# Designing a minibinder for a BadM/Rrf2 family regulator

A phenylalanine at the end of a helix marks this site on the target, a BadM/Rrf2 family transcriptional regulator from Mycolicibacterium. The site also includes several leucines, an arginine and a glutamate.

Target sequence: MTLSYGNGHAERSAALFNNRHLVAVVGAIAQIRNNDEFTTRRIAVATSLPDSLVRPVIQRLFTAGILEEVHRSPGPRGATYFRTAEKTGWAELKALCRTVSKGDV

Starting binder, 81 residues: SDEERAIPQLIMLAIAIKIASSRSAKERLLSRVRELARRSLPRRIRESEAFRELERAVFSESSSDSEMLAAADRFIEELRS

Predicted starting complex, target first:
């Protein structure tokens, strides 16, 4: 619990975006090198959050144009792969979320 | 200058408006945009069609998410020009 600054980050994420996990999800996406593609599962693992809490955040970022769909695995339950889209505000969102994270210091 | 410092903040706030998932969060963010724009931007930009469209999209219950996203993108584009 003493190392758990997540409540402060989560509360500020909720206040700013109305989603307590958005800042953490953006942070995990930012760790991916070379704008490599990723799935919801990969971000859920990186954040230690259930897929069900990460998926709505990724969907919102996709709908808002921050993420783009790269491809989808074959089949009706195939995984969707995303990456950050150029010229869409990813750099600004990342910077904003870093500022939110620093508010705990 | 005040304008040079404000433009990046306005862009970040507009992006936060795009991503926020409740009307009340978008409204709070827009209020911050209004205040910063009032102090720091030329009146032409504060009174621009792009800014008015963003205000309508956030405050109107009948505006679609797509309309809000497009309005925010036009506002961001104007700030970057």
């Amino acid at each position: 619990m003493t190392l758990s600054y997540g409540n402060g980050h989560a509360e500020r994420s909720a206040a700013l975006f109305n989603n307590r996990h958005l800042v953490a999800v953006v942070g995990a996406i930012a760790q991916i090198r070379n704008n490599d593609e990723f799935t919801t599962r990969r971000i859920a693992v990186a954040t230690s959050l259930p897929d069900s809490l990460v998926r709505p955040v990724i969907q919102r970022l996709f709908t808002a144009g921050i993420l783009e769909e790269v491809h989808r695995s074959p089949g009706p339950r195939g995984a969707t792969y995303f990456r950050t889209a150029e010229k869409t505000g990813w750099a600004e969102l990342k910077a904003l979320c870093r500022t939110v994270s620093k508010g705990d210091v | 200058s005040d304008e040079e410092r404000a433009i990046p903040q306005l862009i970040m706030l507009a992006i936060a408006i795009k991503i926020a998932s409740s009307r009340s969060a978008k409204e709070r963010l827009l209020s911050r945009v209004r205040e910063l724009a009032r102090r720091s931007l030329p009146r032409r930009i504060r009174e621009s069609e792009a800014f008015r469209e963003l205000e309508r999209a956030v405050f109107s219950e009948s505006s679609s998410d797509s309309e809000m996203l497009a309005a925010a993108d036009r506002f961001i584009e104007e700030l970057r020009s």

All structures and outcomes here come from computation, and none has been checked by experiment. Each mutant makes one substitution in the baseline, the best binder design so far, and is compared with it.

## 1. Valine in place of Ile15

Predicted affinity decreases sharply with valine in place of Ile15. The isoleucine, in binder helix 1, rests against target Gly89, Glu92 and Leu93. Valine, one carbon smaller, keeps only Leu93, and the lost packing may explain the drop.

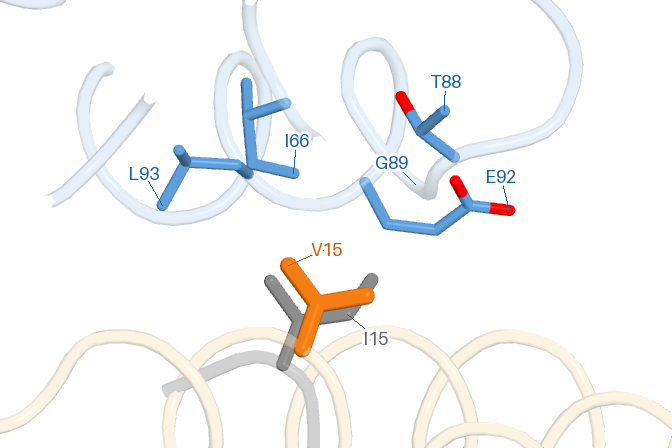
Valine (orange) in place of Ile15 (gray), with target Gly89, Glu92 and Leu93 (blue). Only one of the repeated predictions is pictured each time, with dashes for its possible hydrogen bonds; a bond that most other predictions lack is treated as absent in the text.

## 2. Isoleucine in place of Leu29

Isoleucine in place of Leu29 leaves predicted affinity about the same and is not kept. Both isomers reach target Leu16 from binder helix 2. A new backbone hydrogen bond from binder Ile19 to target Arg60 brings no evident benefit.

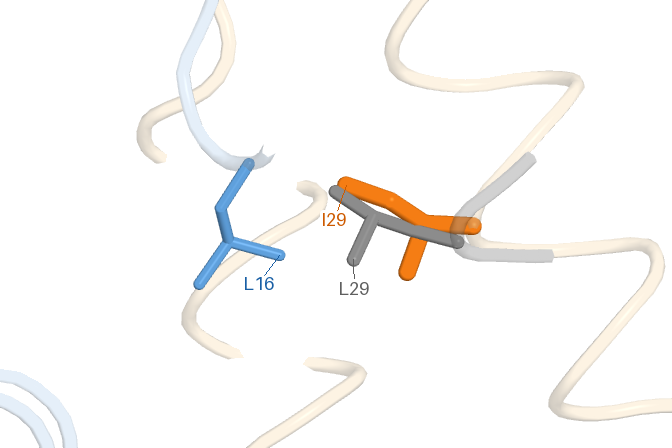
Isoleucine in place of Leu29, with target Leu16.

## 3. Leucine in place of Ile15

Leucine in place of Ile15 is strongly disfavored by the calculation. Isoleucine lies against target Gly89, Glu92 and Leu93, whereas the mutant cannot be placed reliably. The two side chains are equal in size, which suggests that shape matters here.

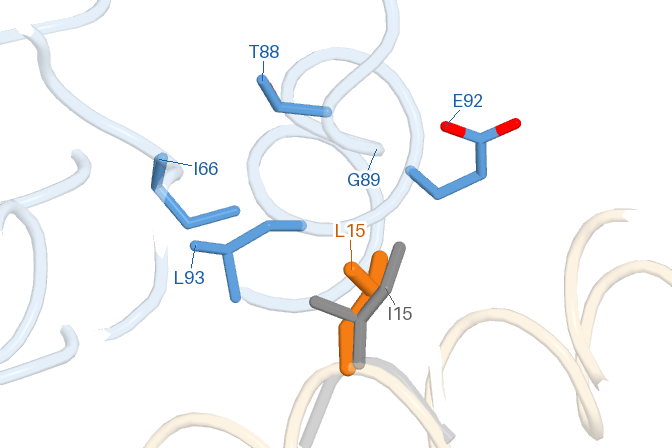
Leucine in place of Ile15, with target Gly89, Glu92 and Leu93.

## 4. Threonine in place of Arg80

Threonine in place of Arg80 is predicted to impair binding severely. The arginine, in binder helix 5, forms a salt bridge with target Glu92 that a short, neutral side chain cannot make. This is a plausible cause, though the mutant's binding mode is uncertain.

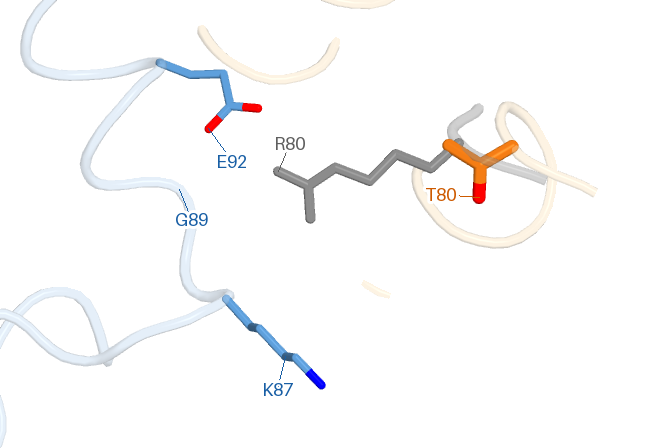
Threonine in place of Arg80, overlaid on the earlier design's pose, with target Lys87, Gly89 and Glu92.

## 5. Tyrosine in place of Ile11

With tyrosine in place of Ile11, predicted affinity decreases greatly. The isoleucine in helix 1 leans on target Glu92. An aromatic ring may fit poorly there, but no dependable model of the mutant complex shows how.

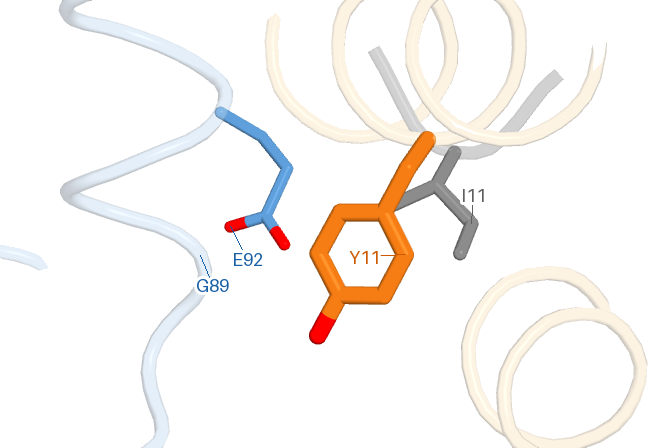
Tyrosine in place of Ile11, with target Gly89 and Glu92.

## 6. Tyrosine in place of Ala16

The calculation heavily disfavors tyrosine in place of Ala16. Alanine's methyl group, on helix 1, meets target Phe17, and the mutant finds no convincing bound arrangement. There may be too little room for a large side chain.

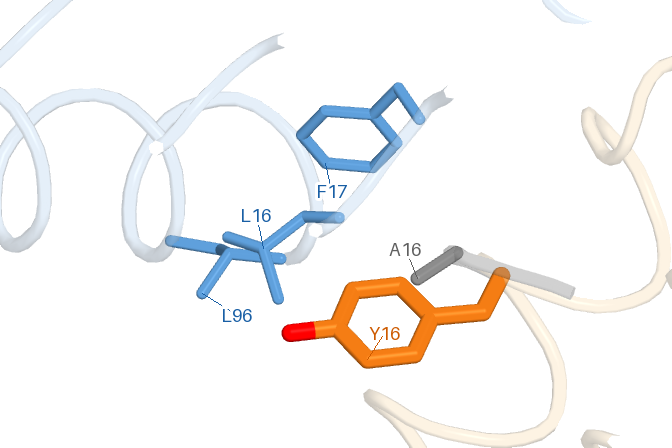
Tyrosine in place of Ala16, with target Leu16, Phe17 and Leu96.

## 7. Alanine in place of Ser21

Alanine in place of Ser21 brings a large decrease in predicted affinity. This loop serine pairs its backbone with that of target Phe17 and also hydrogen-bonds through its side chain to the backbone of Phe17 and Asn18. The mutant's placement is unresolved, perhaps because alanine removes the hydroxyl and offers nothing in exchange.

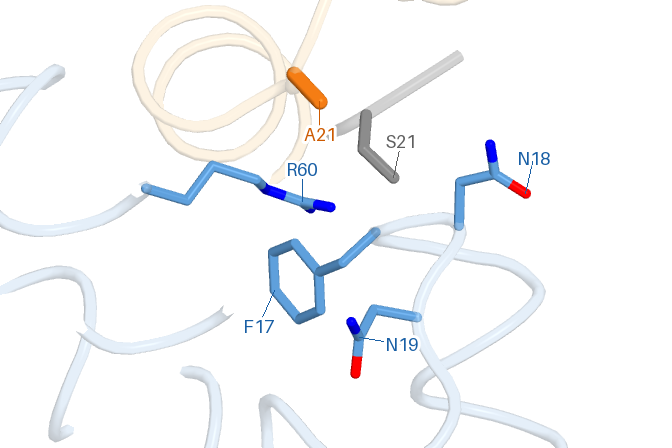
Alanine in place of Ser21, with target Phe17, Asn18 and Asn19.

## 8. Glutamine in place of Arg80

Glutamine in place of Arg80 is predicted to impair binding greatly. The mutant yields no trustworthy complex. Glutamine is longer than threonine but also uncharged, so both results point toward a need for the salt bridge with target Glu92.

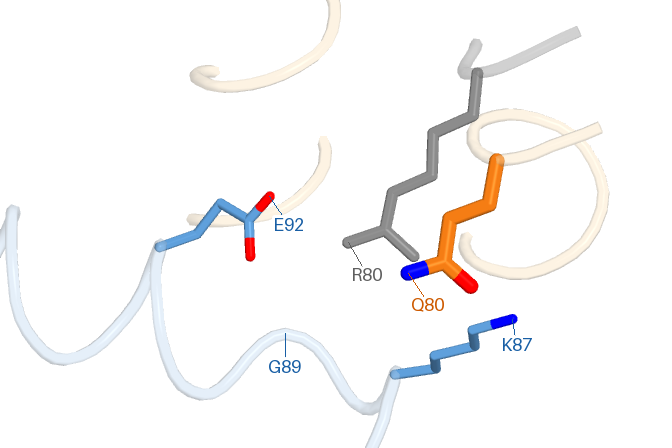
Glutamine in place of Arg80, with target Lys87, Gly89 and Glu92.

## 9. Arginine in place of Ala16

Arginine in place of Ala16 is strongly disfavored by the calculation. It keeps alanine's contact with target Phe17 and adds packing against target Leu16 and a hydrogen bond to its backbone, but the binder shifts. Binder Lys18 trades its hydrogen bonds with target Arg60 and Ala64 for one to the Thr88 backbone, while binder Ile19 loses target Leu22 and gains Arg60. As with tyrosine, bulk here seems to disturb the wider fit.

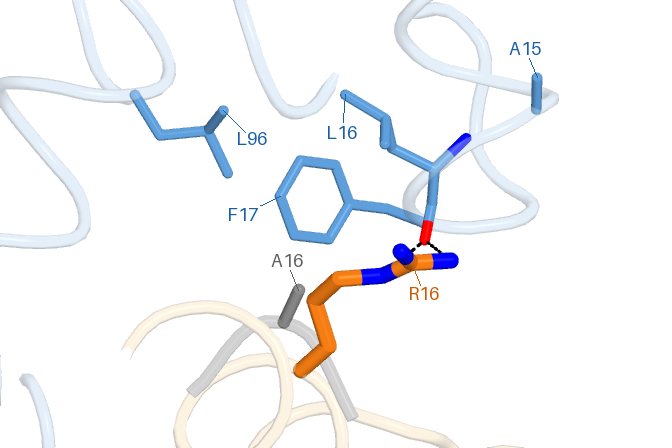
Arginine in place of Ala16, with target Leu16 and Phe17.

## 10. Glutamate in place of Met68

Predicted affinity is essentially unchanged by glutamate in place of Met68, so the starting design remains the baseline. The methionine in helix 5 only grazes target Arg60. Despite its complementary charge, glutamate makes no lasting contact with the target.

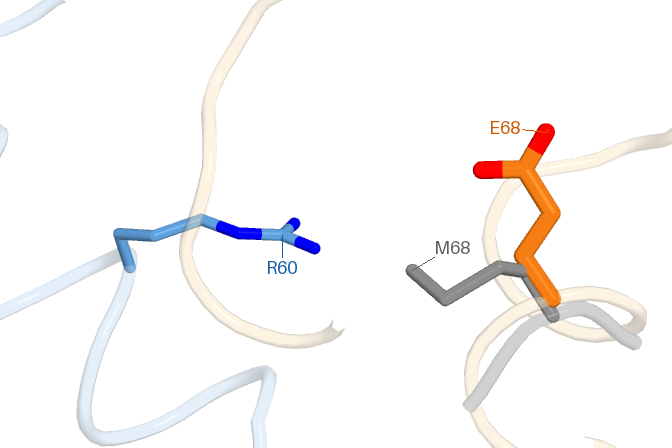
Glutamate in place of Met68, with target Arg60.

## 11. Valine in place of Ile19

Predicted affinity increases with valine in place of Ile19, and this mutant becomes the baseline. From helix 1, both residues nestle among target Phe17, Leu22, Leu61 and Leu93. The smaller one may fit this hydrophobic pocket more easily, but the unchanged contacts do not explain the gain.

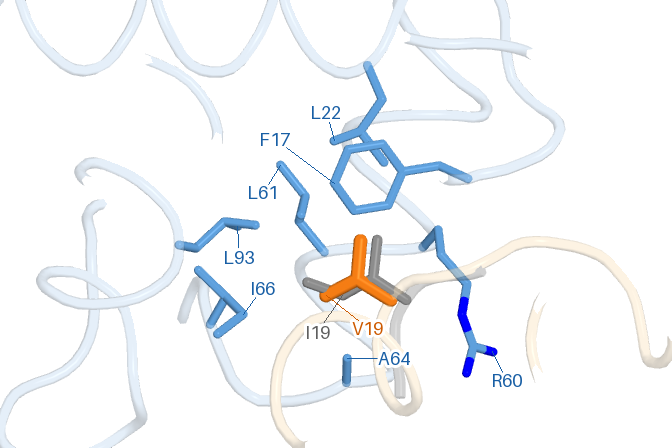
Valine in place of Ile19, with target Phe17, Leu22, Leu61 and Leu93.

## 12. Arginine in place of Ile11

Arginine in place of Ile11 is predicted to impair binding and is dropped. It retains isoleucine's packing against target Glu92 and adds a salt bridge, so the contacts leave the loss unexplained. Binder Arg80 already pairs with that glutamate, and a second positive charge may have little to offer.

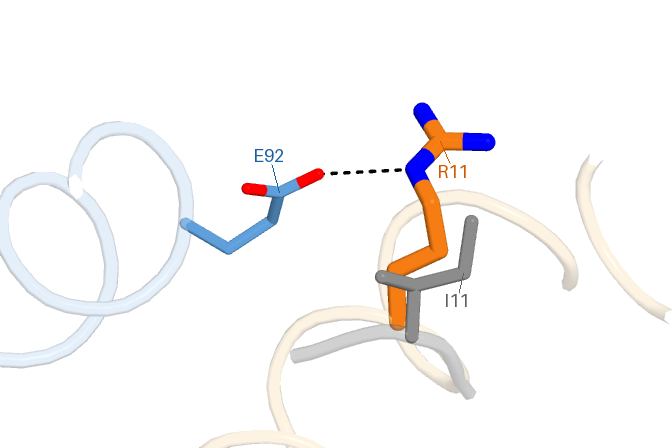
Arginine in place of Ile11, with target Glu92.

## 13. Valine in place of Ile15

On the baseline carrying Val19, valine in place of Ile15 is about neutral in the calculation, and isoleucine stays. Both now touch target Gly89 and Leu93. The same substitution shed contacts and was very costly in mutant 1, so its effect appears to depend on binder residue 19, one helical turn away.

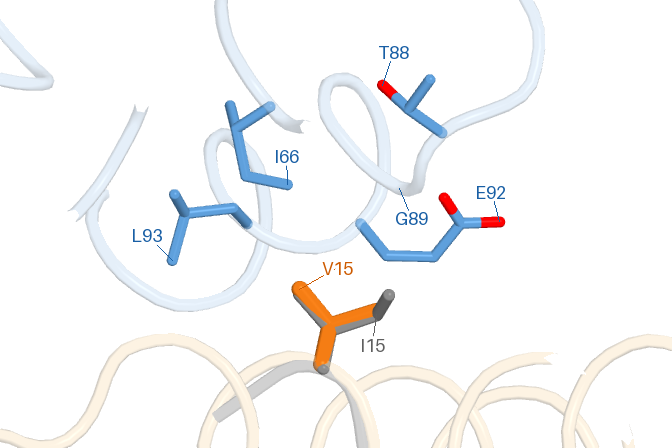
Valine in place of Ile15, with target Gly89, Glu92 and Leu93.

## 14. Phenylalanine in place of Ser21

Phenylalanine in place of Ser21 is predicted to improve binding and joins Val19 in the baseline. Just before this substitution, serine touches target Asn18 and bonds backbone to backbone with Phe17, without its earlier side-chain hydrogen bonds. Phenylalanine preserves both contacts and extends across target Asn19, Leu22, Pro56, Val57 and Arg60. Binder Ala25 also comes to rest on target Phe17. The gain probably reflects the ring covering a partly hydrophobic surface that serine and alanine are too small to span.

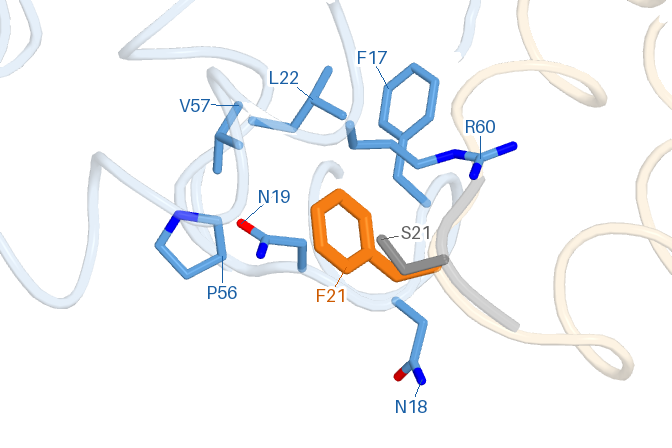
Phenylalanine in place of Ser21, with target Phe17, Asn18, Asn19, Leu22, Pro56, Val57 and Arg60.

## 15. Asparagine in place of Ala20

The calculation disfavors asparagine in place of Ala20, so alanine is retained. This loop alanine only brushes target Phe17 and Arg60. Asparagine packs against Phe17, hydrogen-bonds to the target Leu16 backbone and bonds to Arg60 through its own backbone. Binder Ala16 gains contact with Phe17, but binder Ala25 and Leu29 lose Phe17 and Leu16, respectively. Loosening helix 2 may outweigh the additions.

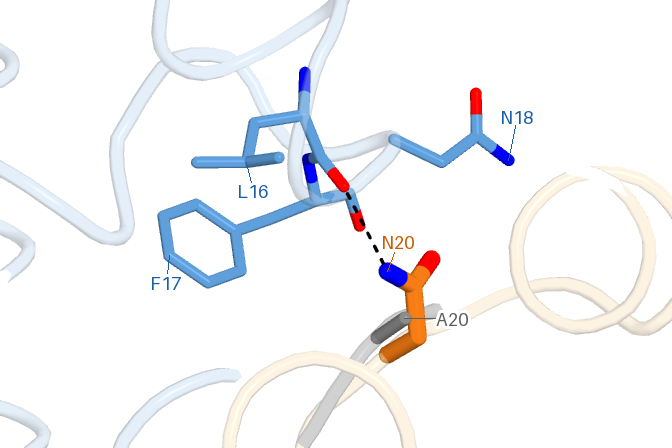
Asparagine in place of Ala20, with target Leu16, Phe17 and Asn18.

## 16. Leucine in place of Arg32

Leucine in place of Arg32 makes little difference to predicted affinity and is not adopted. The arginine in helix 2 scarcely reaches target Leu16, and leucine has no persistent target partner, suggesting a peripheral position.

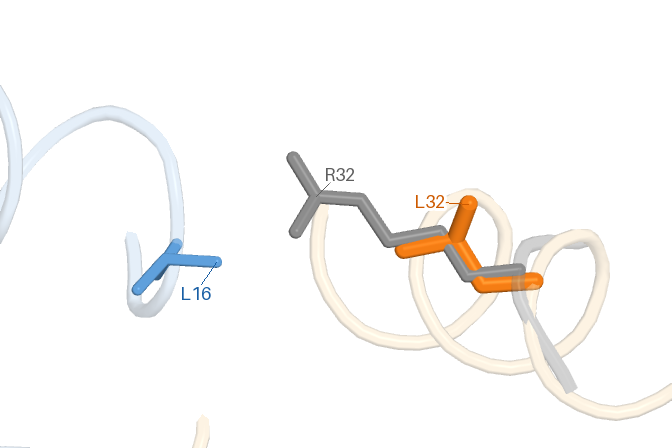
Leucine in place of Arg32, with target Leu16.

## 17. Glutamine in place of Met12

With glutamine in place of Met12, predicted affinity holds roughly steady, and the baseline keeps methionine. Both side chains extend from helix 1 to target Glu92 and Leu96, so reach may count for more than hydrophobicity here.

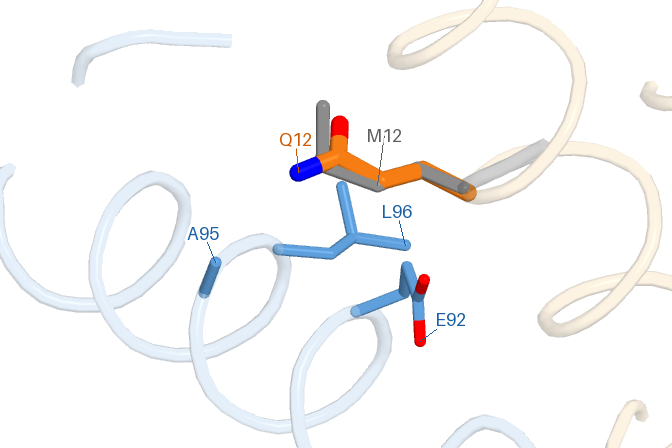
Glutamine in place of Met12, with target Glu92, Ala95 and Leu96.

## 18. Leucine in place of Lys18

Predicted affinity decreases steeply with leucine in place of Lys18. The lysine in helix 1 lies against target Ala64, hydrogen-bonds to that residue's backbone and bonds to target Arg60 through its own backbone. Leucine, which has no side-chain donor, merely skims both. Binder Asp65 also loses its salt bridge with Arg60, and binder Ala25 its contact with target Phe17, suggesting that lysine helps seat the whole binder.

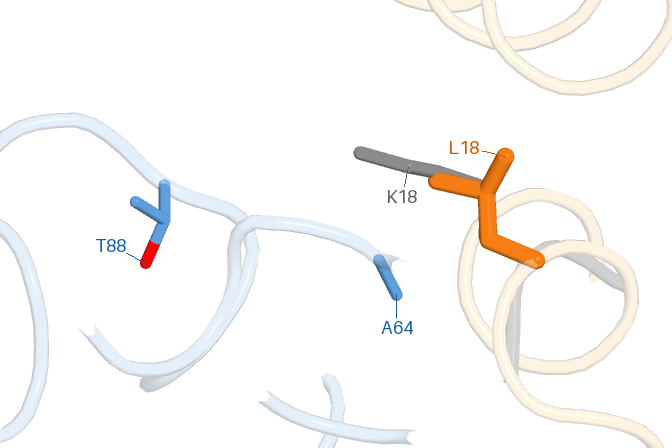
Leucine in place of Lys18, with target Ala64 and Thr88.

## The resulting design and the target's preferences

The best design carries valine in place of Ile19 and phenylalanine in place of Ser21. The calculation favors it by a wide margin over the start, and its interface is modelled with confidence.

Final sequence: SDEERAIPQLIMLAIAIKVAFSRSAKERLLSRVRELARRSLPRRIRESEAFRELERAVFSESSSDSEMLAAADRFIEELRS

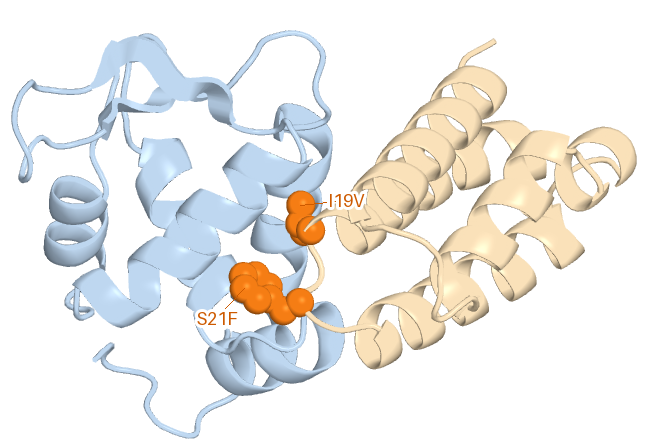
The final complex, with the target pale blue, the binder pale orange and the side chains of binder Val19 and Phe21 as orange spheres.

The predictions favor a closely fitted hydrophobic center. Binder Val19 sits among target Phe17, Leu22, Leu61 and Leu93, while binder Phe21 lays an aromatic ring toward target Pro56 and Val57 and keeps a backbone hydrogen bond with Phe17. Binder position 15 suits a beta-branched residue: isoleucine, or valine once Val19 is present.

Around this center, the predictions favor keeping binder Lys18 for its hydrogen bonds to target Ala64 and Arg60, and binder Arg80 for its salt bridge with target Glu92. Binder positions 12, 29, 32 and 68 each tolerate the one alternative tried. The calculation disfavors tyrosine or arginine at binder positions 11 and 16, leucine at 15 or 18, asparagine at 20, alanine at 21 and the neutral residues tried at 80. It also argues against adding polar contacts at the expense of existing packing.